A tryptophan on a short helix, with a tyrosine right beside it, is the landmark of the site on this target, a DUF2442 domain-containing protein from the Terrabacteria group. The site also takes in the target's N-terminus and a stretch rich in acidic residues. The binder is a helical miniprotein of 83 residues.

Target sequence: MLNFPNVKHVSPLPEQRIEIQYENGETKIFDVSPYIKGSWYGQLANPDIFATVHPAGDTVMWRDGQDIAPHELYELSTPA

Starting binder: SEEERRRLRAVAEEIYAEARERIEEGGDLAAIFREAARLARERGSDYYFPSYFLRRVFNELDLSEAQEDILVDAKREWKEENR

Modelled complex:
Amino acid sequence: MLNFPNVKHVSPLPEQRIEIQYENGETKIFDVSPYIKGSWYGQLANPDIFATVHPAGDTVMWRDGQDIAPHELYELSTPA
Amino acid sequence: SEEERRRLRAVAEEIYAEARERIEEGGDLAAIFREAARLARERGSDYYFPSYFLRRVFNELDLSEAQEDILVDAKREWKEENR
Repeated sequence: MLNFPNVKHVSPLPEQRIEIQYENGETKIFDVSPYIKGSWYGQLANPDIFATVHPAGDTVMWRDGQDIAPHELYELSTPA
Repeated sequence: SEEERRRLRAVAEEIYAEARERIEEGGDLAAIFREAARLARERGSDYYFPSYFLRRVFNELDLSEAQEDILVDAKREWKEENR
């Protein structure tokens, strides 16, 4: 199936990155910066908005509803 | 399986490509979004919708703020209808 691990915790990091703890025990770092452009995703350039990142099942979400596709989050992140 | 994952991603790519053409032709963005949602469910690729679809649209097309707002509203309306 298409199930990726659920996100247990997520923390903002400098340089528009996030540290992700998955429920399967992996800790990975994802670079959000390529997504931060345009009107919708560009809101994430505001550090007060960026800091609102939280777990949302197998992905993360910000306060206003921006999220990342679970396969991109898991597959493009790098081990911490 | 990895083979099934690859197949469903290819379906997601097709859905994006079809929507992209309609967007570039000046089609109704809200209608395009809802048709993409129906196709994703029909073709078994709804796991990649709407997050991957919107990421592709917003990152790869040069949409105005007003155009992006239409798609964000369509996503919210769709999500409310599919609670």

Every structure and binding outcome here comes from prediction, and none has been measured. Each round changes the baseline, the best design so far. Changes are written in binder positions, and because they come in pairs, they share the outcome.

Does R5Y/Y48K make the binder stickier? Arg5, on its first helix, rests against the target's Leu2 and Phe4, and Tyr48, in a loop, against the target's Leu2 and His71. No, it is predicted to be far less sticky. No reliable complex emerges, so the new contacts are unknown. Trading an aromatic ring for a flexible, charged lysine may weaken the loop's packing, though Tyr5 could also be responsible.

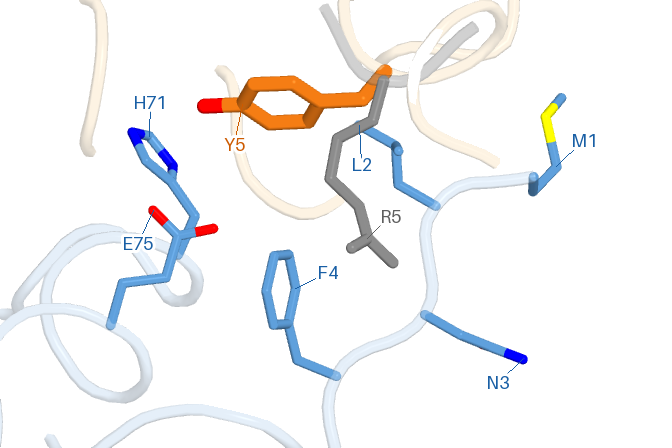
R5Y beside the target's Leu2, Phe4 and His71, with the old side chain gray, the new one orange and target residues blue. These views use one predicted model apiece and draw its polar contacts as dashes; only those that persist from model to model count as bonds in the text.

Would R5S/K75L compromise the binder's hold? Arg5 again gives up its place by the target's Leu2 and Phe4, while Lys75, on the binder's fourth helix, hydrogen-bonds to the backbone of target Gly65. Unlikely; the modelled hold tightens. Ser5 hydrogen-bonds to the backbone of the target's Met1 and Leu2, and Leu75 grazes target Trp40, although the binder's Tyr48 leaves target Leu2. A small polar side chain may suit the exposed backbone at a chain end. Both changes enter the baseline.

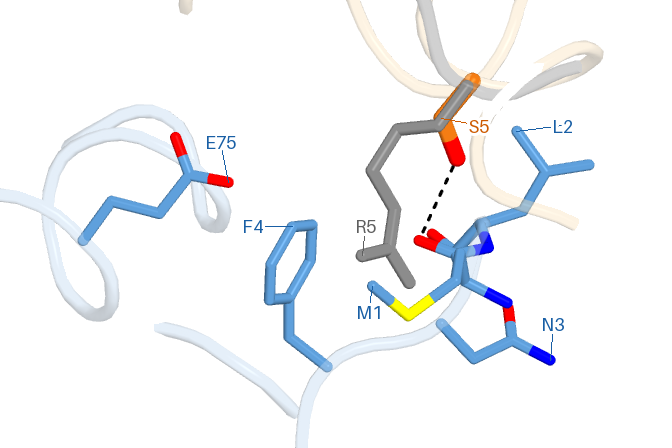
R5S near the target's Met1, Leu2 and Phe4.

Does the binder bind better with F58I/K79Q? Phe58, on its third helix, lies against the target's Trp40 and Tyr41, while Lys79 only brushes the target's Met61 and Gly65. No, predicted binding is far worse. Ile58 keeps Tyr41 but loses Trp40, Gln79 finds no lasting partner, and Ser5 loses its backbone hydrogen bonds. Isoleucine is hydrophobic too, but probably lacks the reach and flat face to cover both rings.

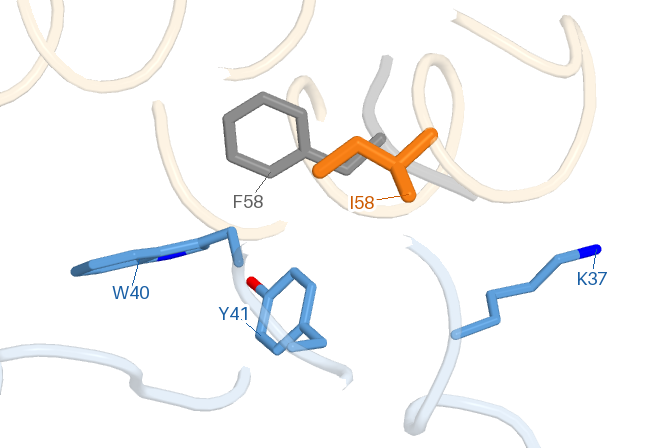
F58I beside the target's Trp40 and Tyr41.

Is the binder stickier with Y52E/E68D? Its Tyr52 covers the target's Ala69, His71 and Glu72, and its Glu68 hydrogen-bonds to target Ser39 and to the backbone of both Ser39 and Trp40. No, it is expected to be much less sticky. Glu52 still touches His71 but brings a negative charge close to the target's Glu72, and the shorter Asp68 misses the Trp40 backbone. The salt bridge from binder Arg9 to target Glu75 also disappears. Repulsion and lost reach may both contribute.

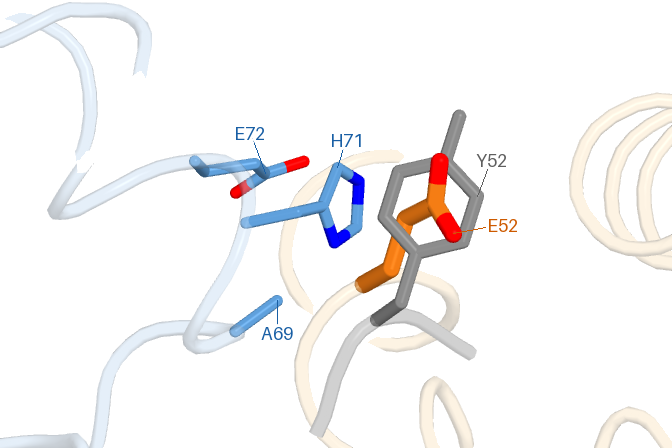
Y52E among the target's Ala69, His71 and Glu72.

Would E4Q/L54P loosen the hold? The binder's Glu4 has no regular partner on the target, and its Leu54 just skims target Tyr41. Yes, the predicted hold is badly compromised, with no dependable placement of the binder. Proline lacks the backbone NH that a helix needs, so it may distort the third helix, which carries many of the contacts.

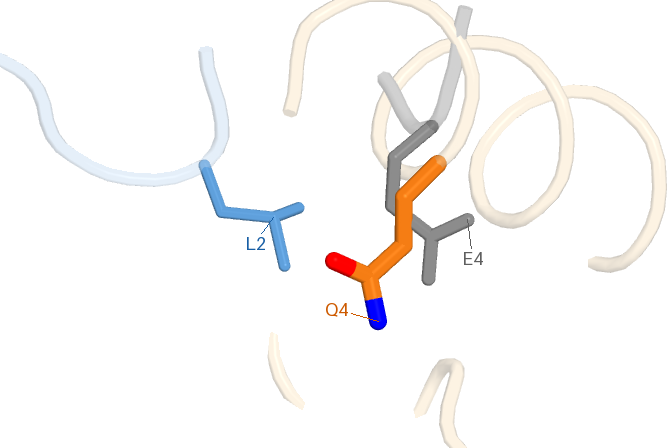
E4Q near the target's Leu2.

Does S1N/F58H improve binding? The binder's Ser1 lightly touches target Met1, and Phe58 sits against the target's Trp40 and Tyr41. No, binding is computed to be far worse, and the model cannot settle on a complex. Histidine keeps a ring, but a smaller and more polar one, probably a poor match for this aromatic patch.

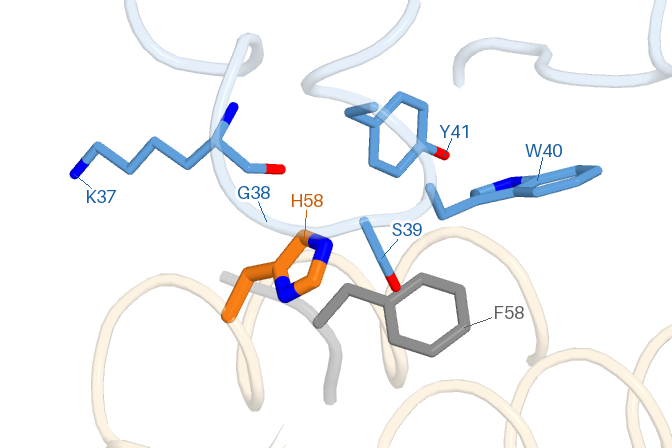
F58H next to the target's Trp40 and Tyr41.

Does E68Q/R76T add stickiness? The binder's Glu68 accepts hydrogen bonds from the target's Ser39 and Trp40, while Arg76 grazes the target's Trp40 and Asp64. No, predicted stickiness drops sharply, and the binder's position becomes uncertain. Backbone NH groups at the start of a helix often welcome a carboxylate, which neutral glutamine imitates poorly. Threonine is also a weaker helix former than arginine.

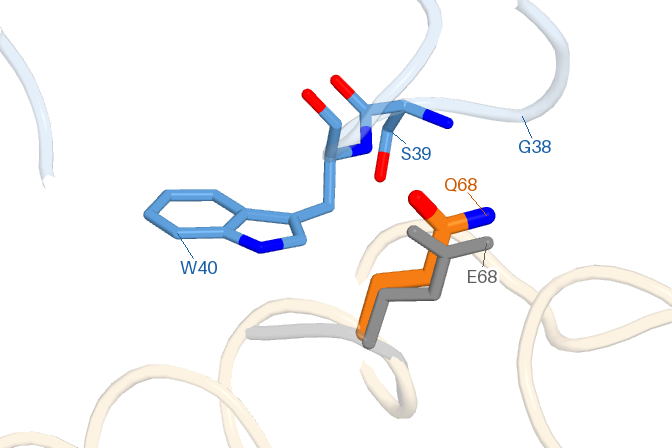
E68Q by the target's Gly38, Ser39 and Trp40, with the variant laid onto the earlier design's pose.

Would E4D/Y47E compromise the hold? The binder's Glu4 makes no lasting contact, whereas its loop residue Tyr47 nestles against the target's Phe4, Asp58 and Pro70 and hydrogen-bonds to that aspartate. Yes, severely, according to the prediction, which offers no trustworthy complex. A glutamate at 47 would remove the ring and set one acid near another, making it the likelier cause.

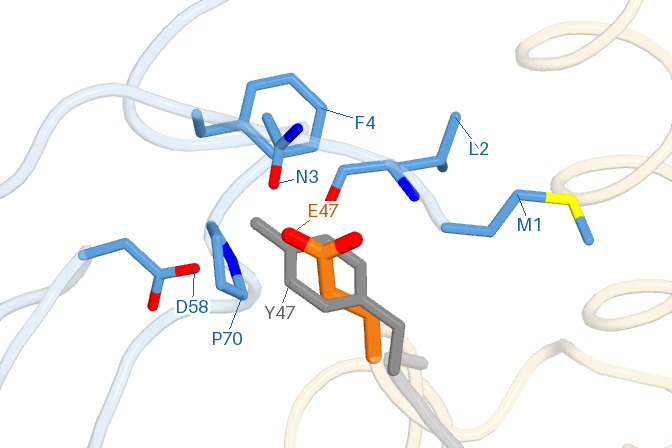
Y47E among the target's Phe4, Asp58 and Pro70.

Does the binder bind better with Y47S/S51F? Tyr47 fills the space by the target's Phe4, Asp58 and Pro70, and Ser51 hydrogen-bonds to target Asp67 while touching Ala69. No, it is expected to bind far worse, and no convincing arrangement appears. Moving the bulk from one position to the other may leave a gap at 47 and crowd 51, where phenylalanine also cannot make the hydrogen bond.

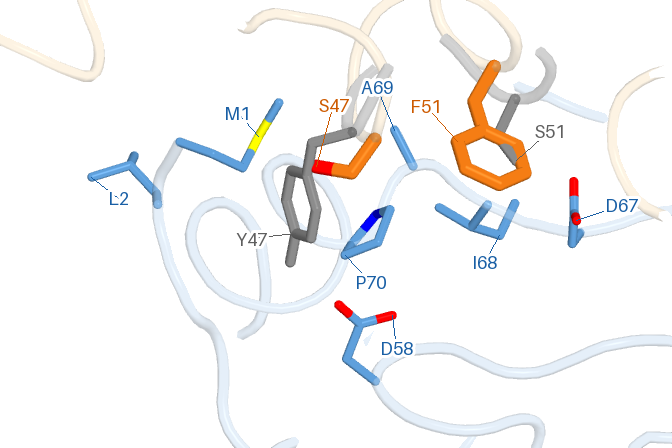
S51F and Y47S near the target's Asp58, Asp67, Ala69 and Pro70.

Does Y52V/N59R make the binder stickier? Its Tyr52 spans the target's Ala69, His71 and Glu72, and its Asn59 lies against target Lys37, with a hydrogen bond involving the backbone. No, it is far less sticky in the model, which fails to place it reliably. Valine probably covers too little of the tyrosine's surface, and arginine could repel Lys37.

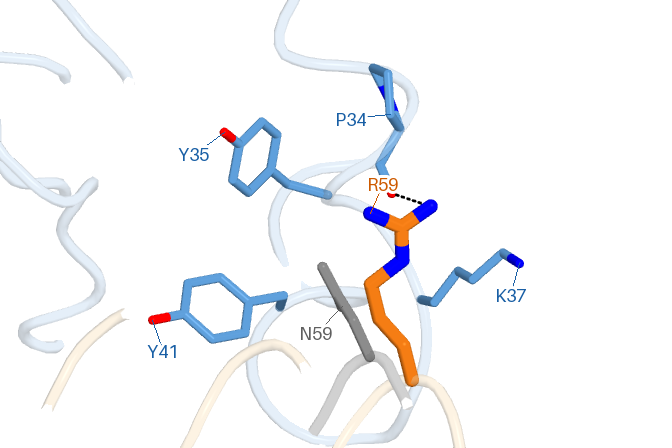
N59R near the target's Pro34, Tyr35, Lys37 and Tyr41.

Would S5V/V72L weaken the hold? The binder's Ser5 bonds to the backbone of the target's Met1 and Leu2, and its Val72 presses on target Trp40. Yes, the predicted hold is much weaker, with no credible complex to inspect. Valine has no hydroxyl to offer at 5, and the longer leucine may crowd the tryptophan, but the two effects cannot be separated.

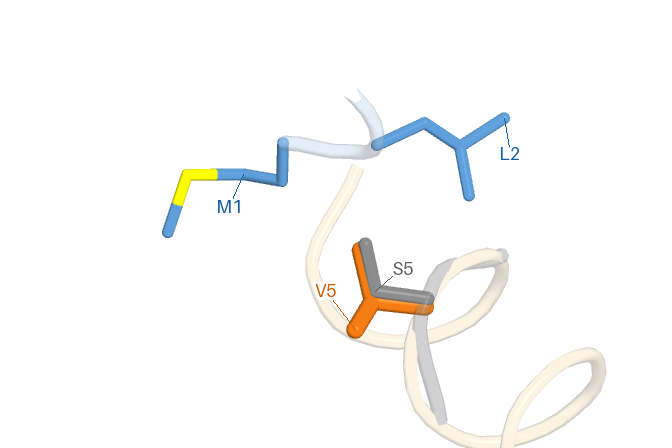
S5V beside the target's Met1 and Leu2, with the variant laid onto the earlier design's pose.

Is binding better with R9H/K79L? The binder's Arg9 leans on target His71 and forms a salt bridge with target Glu75, while Lys79 skims the target's Met61 and Gly65. No, computed binding is far worse, and the docking is unresolved. Histidine is shorter than arginine and mostly neutral, so it probably cannot sustain the salt bridge.

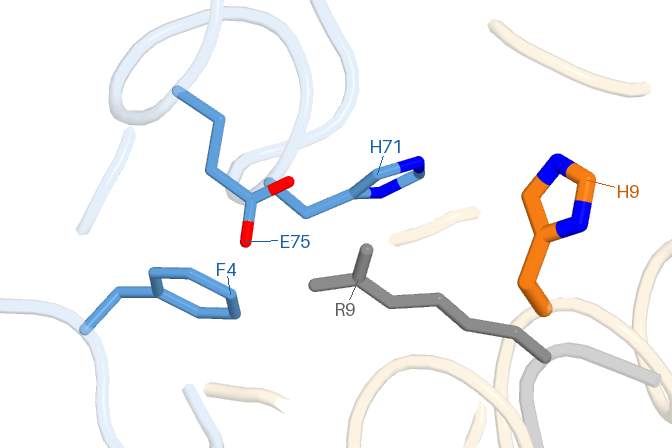
R9H near the target's Phe4, His71 and Glu75.

Does L54A/F58A leave the binder stickier? Its Leu54 brushes target Tyr41, and Phe58 meets both that ring and target Trp40. No, it is predicted to be much less sticky and finds no definite position. Alanine suits a helix, so the likelier problem is the missing hydrophobic bulk, against the target and perhaps within the binder itself.

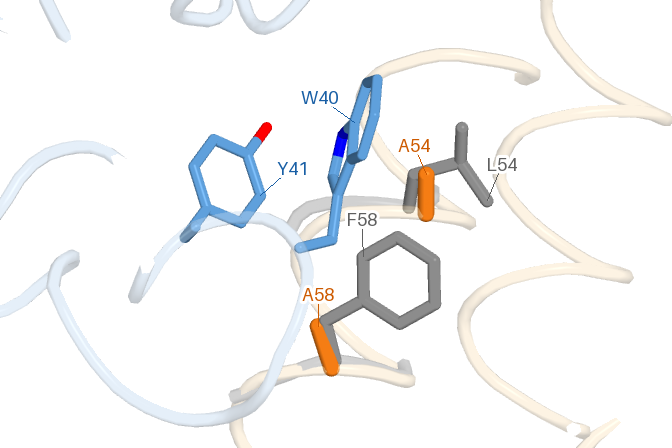
F58A and L54A facing the target's Trp40 and Tyr41, with the variant laid onto the earlier design's pose.

Would S5R/S51N compromise the hold? The binder's Ser5 hydrogen-bonds to the target's N-terminal backbone, and Ser51 to target Asp67, beside Ala69. Yes, the modelled hold suffers greatly, and no reliable complex forms. The starting design docks with arginine at 5, so suspicion falls more on Asn51. It can donate a hydrogen bond, but may be too large for the space serine occupies.

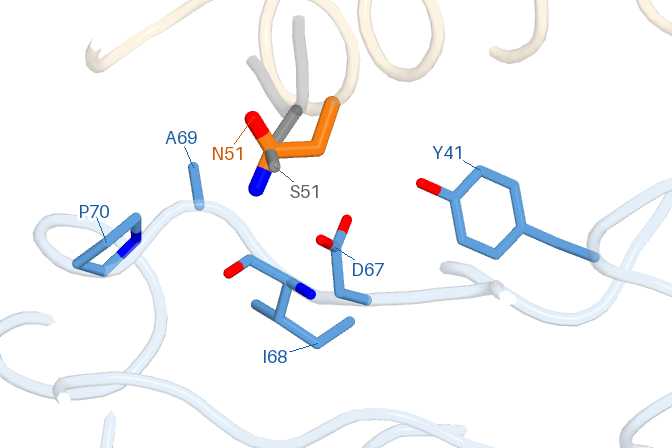
S51N by the target's Asp67, Ile68 and Ala69.

Does the binder bind better with L8M/K79M? Its Leu8 rests on target Leu2, and Lys79 has only glancing contact with the target's Met61 and Gly65. No, predicted binding is far worse. Met8 still meets Leu2, and Met79 has no consistent partner. Elsewhere, binder Glu65 leaves target Ser39, and Glu68 and Ser5 lose their bonds to the backbone of target Trp40 and Leu2, respectively. The contacts at the changed positions do not explain so large a drop.

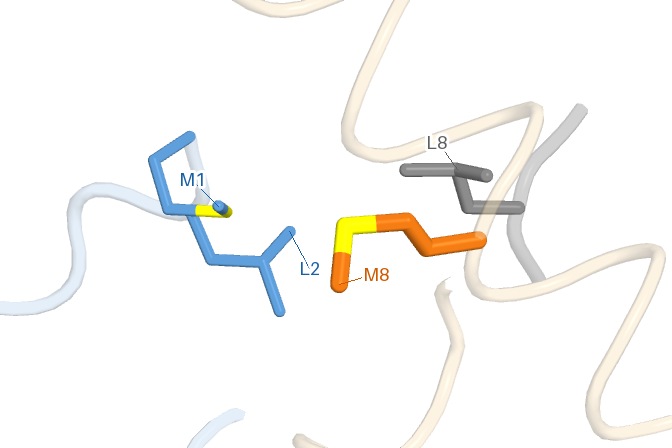
L8M next to the target's Met1 and Leu2.

Does S5L/R76F make the binder stickier? Its Ser5 bonds to the backbone of the target's Met1 and Leu2, and Arg76 lightly touches the target's Trp40 and Asp64. No, it is predicted to be less sticky, though the drop is moderate. Leu5 settles against Leu2, and Phe76 against Trp40. This added hydrophobic contact apparently fails to repay the loss of the polar side chains.

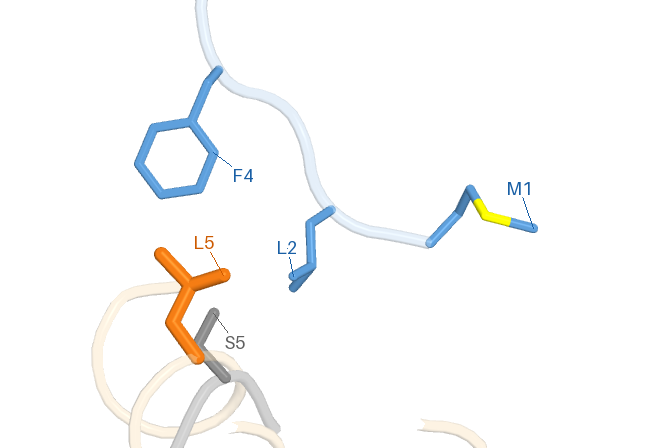
S5L near the target's Met1, Leu2 and Phe4.

Would Y47E/R55M loosen the hold? The binder's Tyr47 sits among the target's Phe4, Asp58 and Pro70, while Arg55 lies along target Tyr35 and makes a salt bridge with target Glu72. Yes, the expected hold is far weaker, and the binder's placement is unclear. Glu47 again accompanies a steep decline, consistent with an unwelcome acid near Asp58, and uncharged methionine cannot keep the salt bridge.

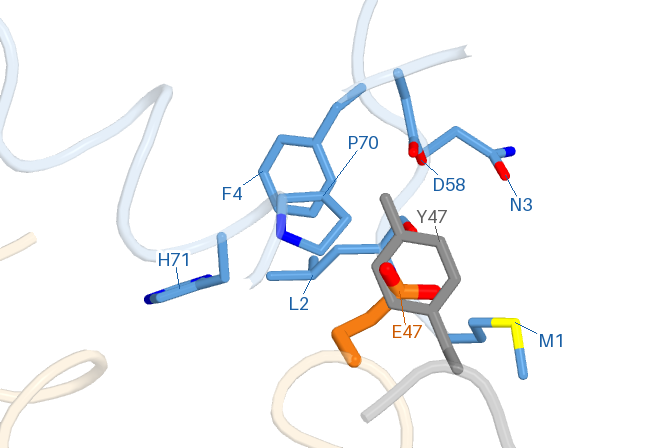
Y47E by the target's Phe4, Asp58 and Pro70.

Does S5W/E65H improve binding? The binder's Ser5 tucks against target Met1 and bonds to the nearby backbone, and its Glu65 touches target Ser39. No, it is modelled as far worse, without a dependable complex. Tryptophan may be awkwardly bulky beside the target's N-terminus, or histidine may disturb the acidic edge that the binder presents to Ser39.

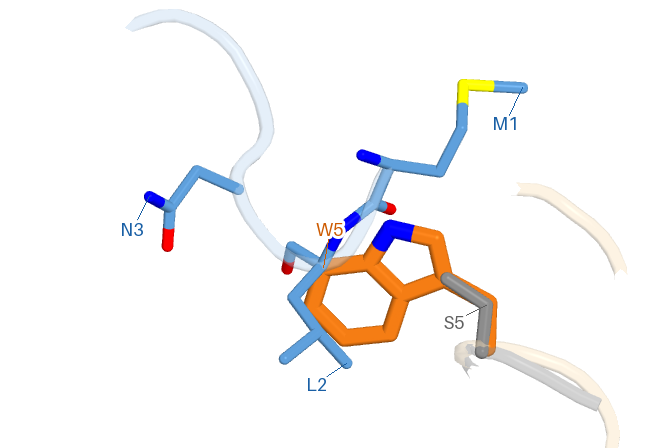
S5W near the target's Met1, Leu2 and Asn3, with the variant laid onto the earlier design's pose.

Is the binder stickier with E2K/N59L? Its Glu2 grazes target Met1, and Asn59 touches and hydrogen-bonds to target Lys37. Yes, it is predicted to be stickier. Lys2 has no lasting partner, but Leu59 now lies against the target's Tyr35 and Tyr41, plausibly extending the hydrophobic patch begun by the binder's Phe58. Ser5 loses its backbone hydrogen bonds, so the improved design evidently does without them. Both changes join the baseline.

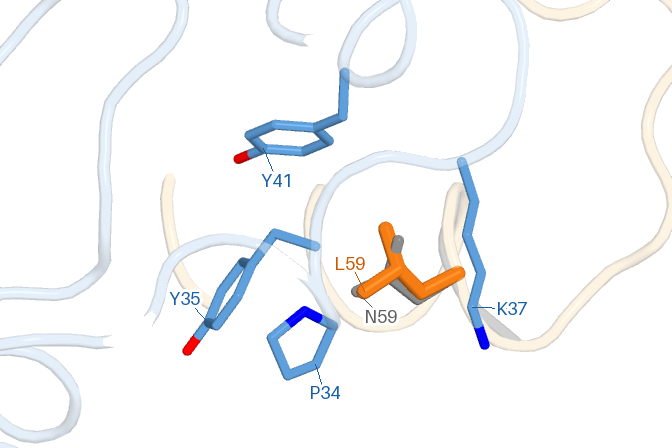
N59L among the target's Pro34, Tyr35, Lys37 and Tyr41.

The best design overall carries E2K/R5S/N59L/K75L. It is predicted to bind far better than the starting design, and its interface is modelled with confidence.

Final binder: SKEESRRLRAVAEEIYAEARERIEEGGDLAAIFREAARLARERGSDYYFPSYFLRRVFLELDLSEAQEDILVDALREWKEENR

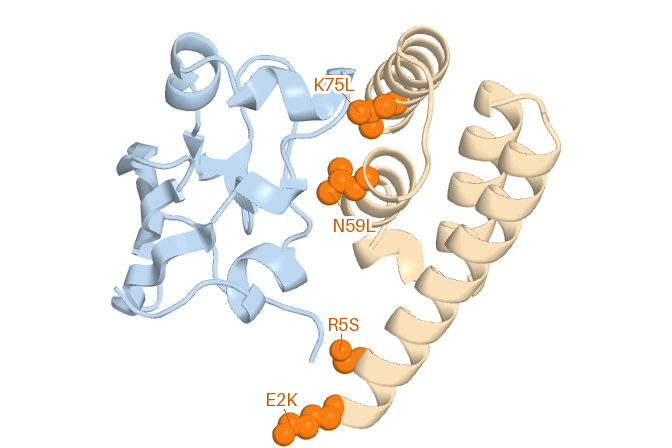
The whole final complex, with the target pale blue, the binder pale orange and the side chains that differ from the start as orange spheres.

The predictions favor a binder that covers the target's aromatic residues with well-fitted hydrophobic side chains: Phe58 against Trp40 and Tyr41, Leu59 against Tyr35 and Tyr41, and Val72 against Trp40. They also favor tyrosines at binder positions 47 and 52, the first by the target's Leu2, Phe4, Asp58 and Pro70, the second over its Ala69, His71 and Glu72. The binder's Tyr48 and Leu8 add packing on target His71 and Leu2, respectively.

Around this packing, the favored polar residues match their partners in charge and reach. The binder's Arg9 and Arg55 pair with the target's Glu75 and Glu72, its small Ser51 bonds to target Asp67, and its Glu68 reaches the backbone of target Ser39 and Trp40. Since no change is tested alone, each preference remains an inference. The predictions argue against acids at 47 or 52, a smaller or more polar residue at 58, bulk at 51, a shorter or neutral residue at 68, and proline within the third helix.